Engineer: The target is a DUF3293 domain-containing protein from Idiomarina, possibly just one domain of it: MDKQLMQAYQATNYVIDTQPPVTVRIGQSARALLKSATAIRSLSIITGYNPRSHRVSDAVNAAAHQRLRTAIHAVPGADIMATSVAQDPNQQWPDERGFLVANLSMEALSVLARGFDQHAVVWMPAPEFIAEVVVVDSSIA

The starting design is this nanobody: QVQLQESGGGLVQPGGSLRLSCAASGSISRFLLVGWYRQPPGKQREWVATIWSNGTIDYADSVKGRFAISRDNAKNTVYLQMNDLKPEDTAVYYCNAINRFVESWGQGTQVTVSS

Structure prediction before any mutation:
Amino acid sequence: MDKQLMQAYQATNYVIDTQPPVTVRIGQSARALLKSATAIRSLSIITGYNPRSHRVSDAVNAAAHQRLRTAIHAVPGADIMATSVAQDPNQQWPDERGFLVANLSMEALSVLARGFDQHAVVWMPAPEFIAEVVVVDSSIA
Amino acid sequence: QVQLQESGGGLVQPGGSLRLSCAASGSISRFLLVGWYRQPPGKQREWVATIWSNGTIDYADSVKGRFAISRDNAKNTVYLQMNDLKPEDTAVYYCNAINRFVESWGQGTQVTVSS
Repeated sequence: MDKQLMQAYQATNYVIDTQPPVTVRIGQSARALLKSATAIRSLSIITGYNPRSHRVSDAVNAAAHQRLRTAIHAVPGADIMATSVAQDPNQQWPDERGFLVANLSMEALSVLARGFDQHAVVWMPAPEFIAEVVVVDSSIA
Repeated sequence: QVQLQESGGGLVQPGGSLRLSCAASGSISRFLLVGWYRQPPGKQREWVATIWSNGTIDYADSVKGRFAISRDNAKNTVYLQMNDLKPEDTAVYYCNAINRFVESWGQGTQVTVSS
């Protein structure tokens, strides 16, 4: 993975739309999002925003967001737990909405992400739920 | 824009079979997924089955082992073979196709399972 791209992911705040909001960062455990962790084997953050890391209009992004929701619902056992916002703390990139999803397999997550032309996803597997970046598009940034 | 049209619904006795077709006006090979949903009388629409671009097939637990989804890219058609039908399978069946640019739904076909 491009060093600059990895640094961008590591700097990103993934704000989860809970009350109060919870921020997830790469390298941190997301176990605090789990009240009772029965039957949860993974957490993932995935977005349909700005495919191939190119900015598109708010209307295009909103439509892609809804299509991603529908696609996730077609995965057996997957559960959208919350919406998310990926925020650049330096405000040089616009906010990207996405979903916190329980129990996607890495295979399903990769198929979804590639289908929405996303370079990477956030993967948080049991038992530690430590957030890591997983590249799904091998092209050079 | 791809238009979807379902066909093959009808009235059938419990234990019977039907094959639904979802004909697309354009190439279905460009979609991330093509799937079937159903809306039982007085209930919310529910997912039934999906065929994914990588060839993976998924089923809802309630239909697993009785229903089979398939596609024919040359005919731009997706099928749902429904065997061992039960009264609980009574619903309007919809097909759906999604890629990053487009989400398309058909208008539905009625399946009624009654003695």

With each chain numbered sequentially, rather than by an antibody scheme, how does it sit?

Analyst: Binder L32, L33, W52 and N54, from CDR1 and CDR2, cover a hydrophobic helical surface: target A71, A74, V75, V111, L112, G115 and F116. Binder W47 and D58 meet target P76. CDR3 lies along target R67 and T70, with its R100 salt-bridged to target D117. All structures and outcomes here are computed, without experimental confirmation.

Engineer: What verdict would you give V102E in the first round?

Analyst: Favourable; predicted binding goes up, and the mutation stays. Valine and glutamate both only graze target R67 from CDR3, and binder E103 loses its hydrogen bond to target T70. A negative charge near the arginine may help without close contact.

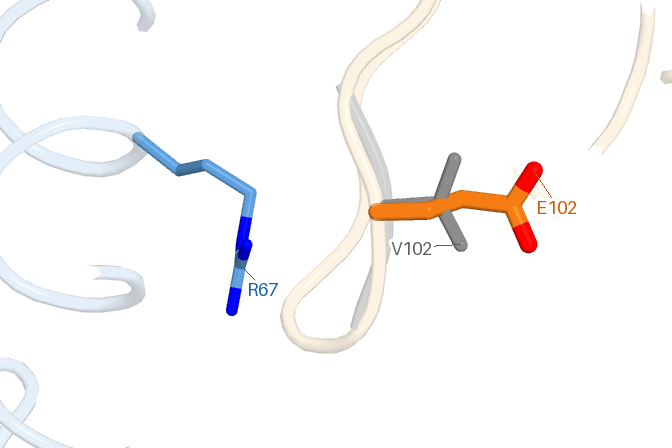
V102E beside target R67, with the old side chain gray, the new one orange and target residues blue. Throughout, dashed lines are the polar contacts of just the one model drawn; the description keeps to bonds found in a majority of the models.

Engineer: Does adding F101D leave binding intact?

Analyst: Yes, and it improves predicted binding, so it carries forward too. This CDR3 position skims target R67 before and after, while binder R100 stops packing against target D117. Charge attraction to R67 is again plausible.

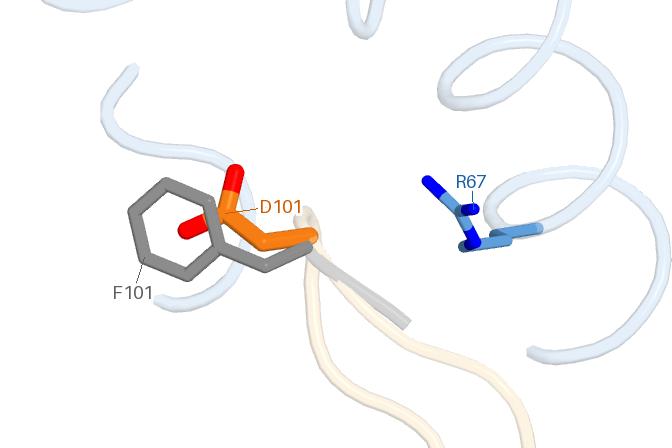
F101D beside target R67.

Engineer: Would L32I tighten or loosen the grip?

Analyst: Loosen it, in the prediction, so leucine stays. Isoleucine keeps this CDR1 position's contacts with target V111, G115 and F116 and adds L112, while binder N54 gains a hydrogen bond to target E107. Those contacts don't explain the loss.

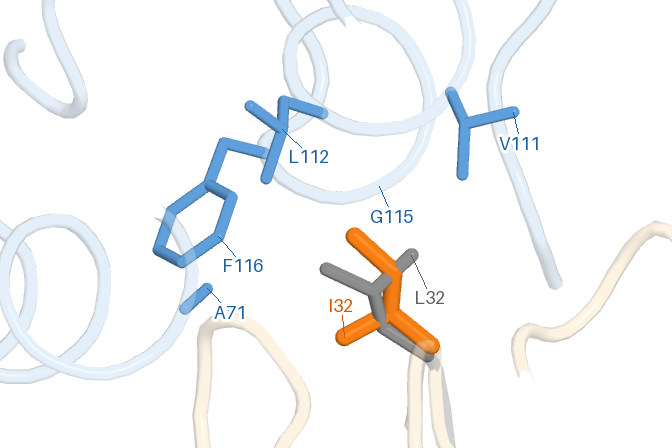
L32I among target V111, L112, G115 and F116.

Engineer: True or false: L32Y+T50I+N54Y makes it a weaker binder.

Analyst: True, it is predicted to be far weaker. In the best design so far, binder L32 and N54 both lean on target V111, and binder T50 brushes target A74. The variant has no reliable placement. Two tyrosines might crowd the surface around V111, but no single mutation can be blamed.

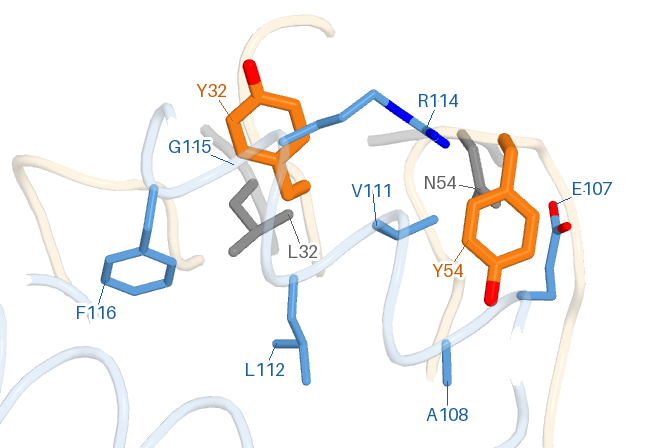
L32Y and N54Y near target E107, V111, L112 and F116.

Engineer: What is your verdict on the reversal E102V?

Analyst: Unfavourable; computed binding goes down. Either residue makes only glancing contact with target R67, but with valine, binder I98 also loses its packing there. That supports the idea that an acid suits this spot, and E102 stays.

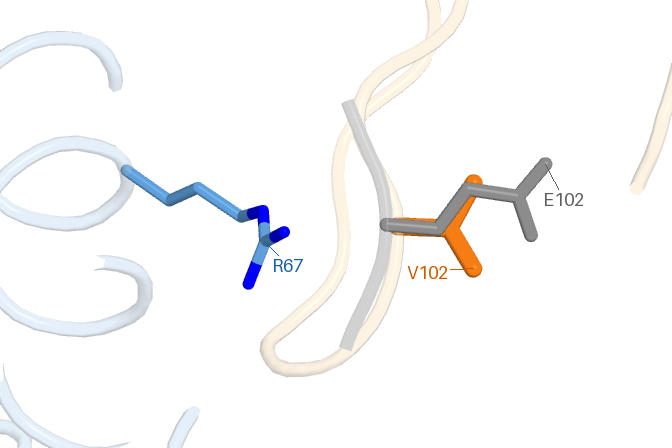
E102V beside target R67.

Engineer: Does L33F+D58N+I98L leave binding intact?

Analyst: Yes, and predicted binding improves, making this the best design so far. In CDR1, the larger F33 keeps target A71 and reaches A74. Binder N58 sheds a charge while still resting on target P76, and binder L98 retains target R67 and T70. Elsewhere, binder L32 trades target G115 for L112, and binder N54 hydrogen-bonds to target E107, while binder W47 and E103 lose packing on target A74 and R67, respectively. The ring may cover the small alanines better, but the credit belongs to the combination.

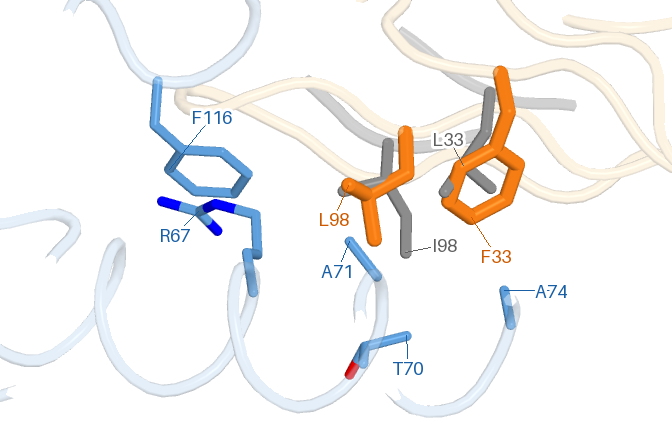
I98L and L33F near target R67, T70, A71 and A74.

Engineer: Would N58I tighten or loosen that design's grip?

Analyst: Loosen it greatly, by the prediction. This CDR2 residue still meets target P76, but binder L32 loses target L112. The site may prefer a small polar side chain to a branched hydrophobic one, though the contacts hardly explain so large a drop.

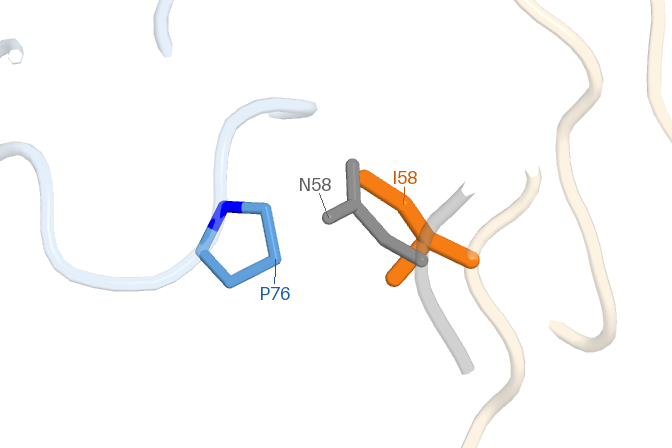
N58I beside target P76.

Engineer: True or false: L32S+R100W+E103S weakens binding.

Analyst: True, modelled binding is far weaker, with no dependable pose. Beforehand, binder L32 covers target V111, L112 and F116. Binder R100 lies against target P51, A64 and F116 and hydrogen-bonds to the backbone of G48, while binder E103 is peripheral. Replacing two well-connected side chains probably costs a lot, though their effects can't be separated.

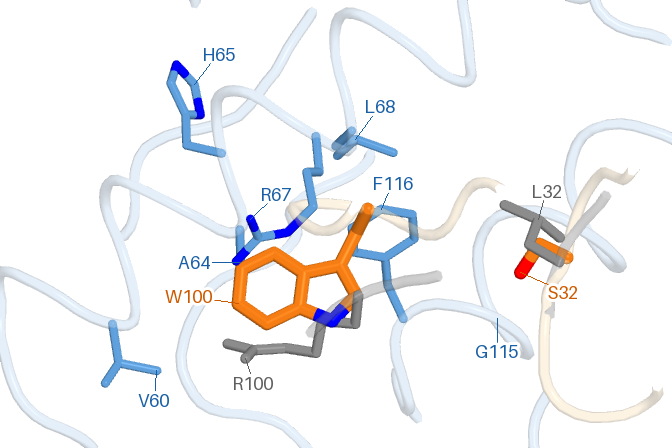
R100W and L32S, laid onto the earlier design's pose, near target A64, R67 and F116.

Engineer: How would you judge F33Y+N58G+L98E?

Analyst: Unfavourable; expected binding falls sharply, and the nanobody can't be placed with confidence. The replaced residues cover target A71 and A74, P76, and R67 and T70, respectively. Adding polarity at two packing positions while deleting a side chain may undo that fit, even with another acid near R67.

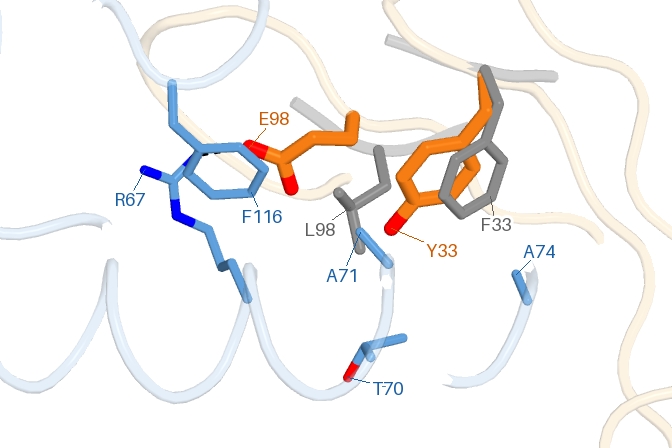
L98E and F33Y near target R67, T70, A71 and A74.

Engineer: Does W52Y leave binding intact?

Analyst: No, it severely impairs predicted binding. The CDR2 tryptophan spans target A74, V75 and L112. Tyrosine instead touches target V111 and hydrogen-bonds to the backbone of A71, while binder N54 and D101 lose their hydrogen bonds to target E107 and R67. The broader ring seems to suit this hydrophobic patch better.

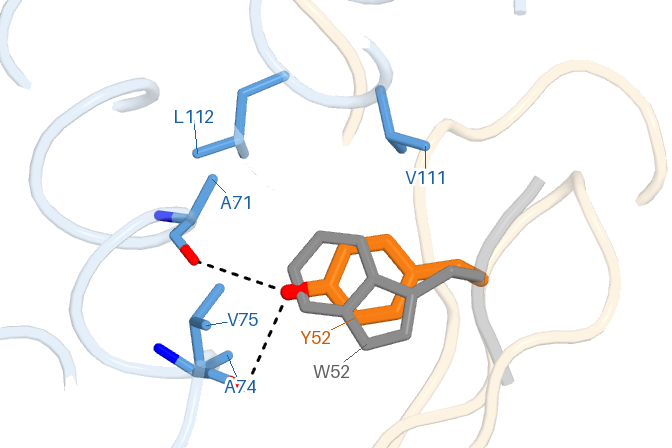
W52Y among target A71, A74, V75, V111 and L112.

Engineer: Would F33D+N58S+D101Y tighten or loosen the hold?

Analyst: Loosen it badly, in the prediction, leaving no trustworthy pose. Aspartate replaces the ring covering target A71 and A74, serine shortens the side chain at target P76, and tyrosine removes an acid near target R67. Any of these could contribute.

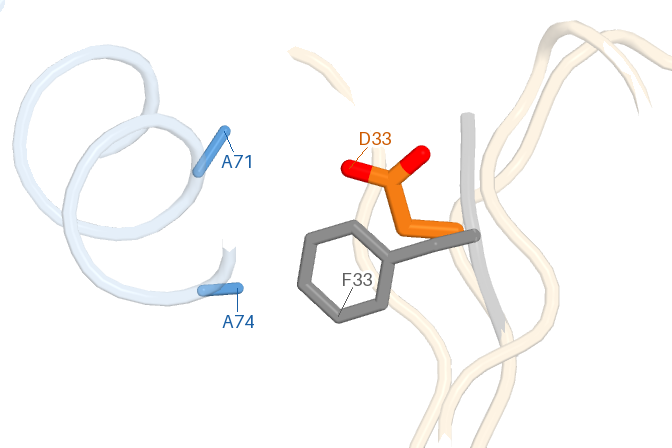
F33D, laid onto the earlier design's pose, beside target A71 and A74.

Engineer: True or false: N54R makes it a weaker binder.

Analyst: True, it is computed to be much weaker. The CDR2 asparagine hydrogen-bonds to target E107 and rests on V111. Arginine loses both interactions and brings a positive charge near target R114, which probably repels it.

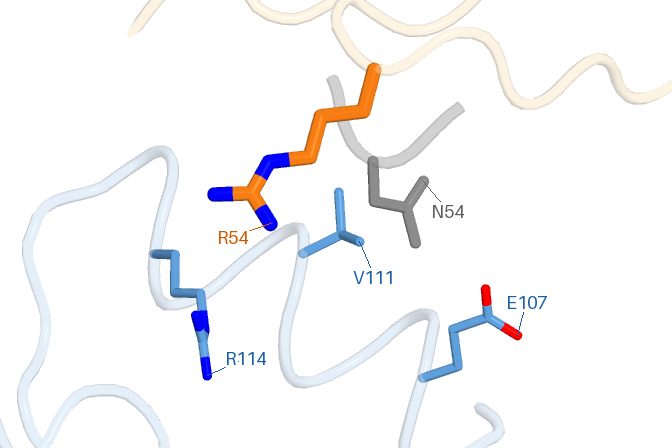
N54R near target E107, V111 and R114.

Engineer: What verdict does N54F+R100L+D101Q get?

Analyst: Unfavourable; predicted binding drops steeply. Binder F54 still touches target V111, and binder L100 keeps target P51 and F116, but neither side chain can supply the former hydrogen bonds to target E107 and G48. Binder Q101 also loses the backbone hydrogen bond to target R67. Packing apparently can't make up for these combined losses.

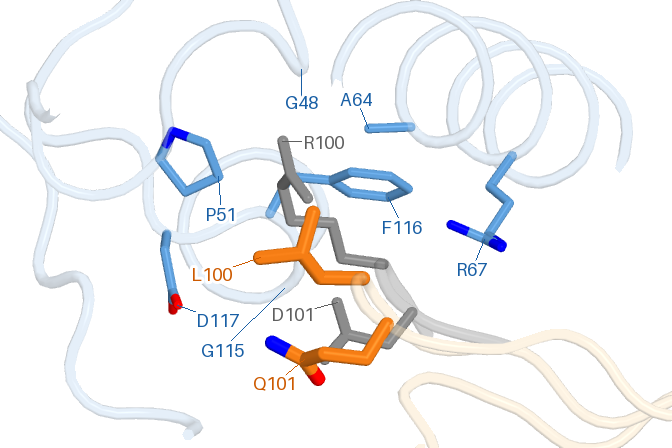
R100L and D101Q near target G48, P51, R67 and F116.

Engineer: Does binding survive L98Q intact?

Analyst: No, modelled binding suffers heavily. Glutamine keeps this CDR3 position against target R67 and even hydrogen-bonds to its backbone, but loses target T70, while binder L32 loses target L112. Nonpolar packing seems worth more here than the new bond.

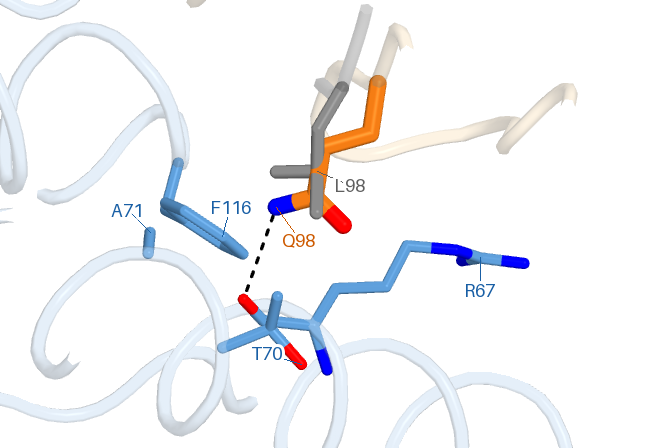
L98Q near target R67, T70 and A71.

Engineer: Would N54S tighten or loosen the grip?

Analyst: Loosen it, according to the prediction. Serine is polar but perhaps too short: the hydrogen bond to target E107 disappears, and contact with V111 becomes marginal.

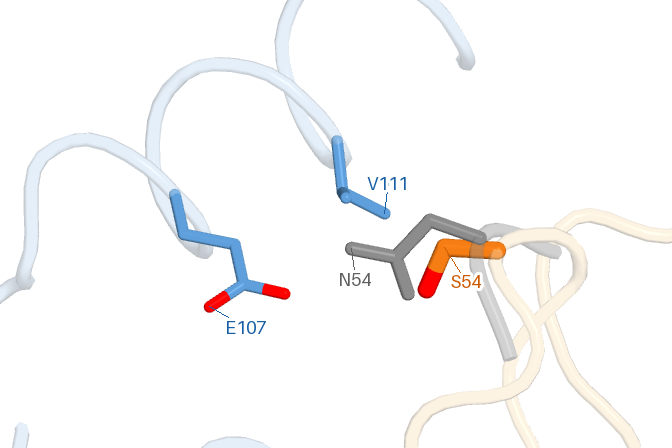
N54S beside target E107 and V111.

Engineer: True or false: N54M weakens binding.

Analyst: True, predicted binding is far weaker. Methionine gives up target E107 and V111 without finding a stable contact, and binder L32 loses target V111 and L112. Since serine costs less than methionine or arginine, this position appears to prefer a compact polar residue.

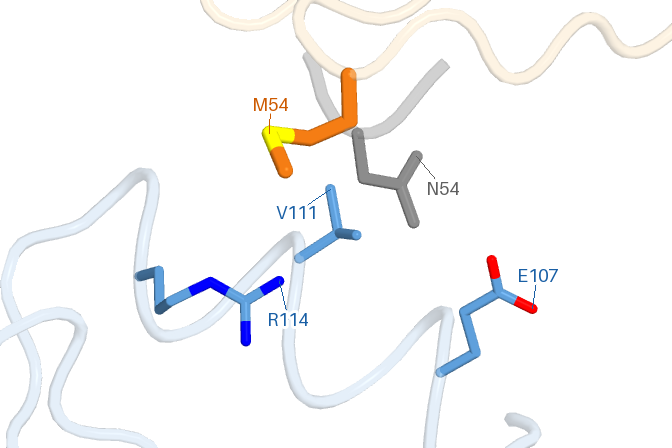
N54M near target E107, V111 and R114.

Engineer: Which design comes out best overall?

Analyst: The one carrying L33F+D58N+I98L+F101D+V102E, with a confidently modelled interface and far better predicted binding than the start: QVQLQESGGGLVQPGGSLRLSCAASGSISRFLFVGWYRQPPGKQREWVATIWSNGTINYADSVKGRFAISRDNAKNTVYLQMNDLKPEDTAVYYCNALNRDEESWGQGTQVTVSS

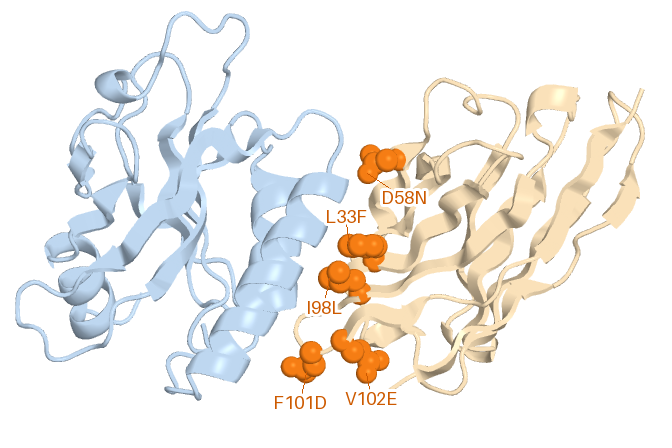
The final complex, with the target pale blue, the binder pale orange and side chains that differ from the start as orange spheres.

Engineer: What does this target want from a binder?

Analyst: The predictions favour hydrophobic cover for its helices: binder L32 on target V111, L112 and F116, binder F33 on A71 and A74, binder W52 on A74, V75 and L112, and an aliphatic residue at binder position 98 against R67 and T70.

Around that core, they favour well-placed polar groups: binder N54 and T56 bonding to target E107, binder R100 reaching the backbone of target G48, a small polar residue at binder 58 beside target P76, and acids at binder 101 and 102 near target R67.

They argue against isoleucine at binder 32 or 58, tyrosine at 52, glutamine at 98, and lengthening or shortening N54, especially with a long side chain near target R114. An extra contact or hydrogen bond alone does not ensure better predicted binding.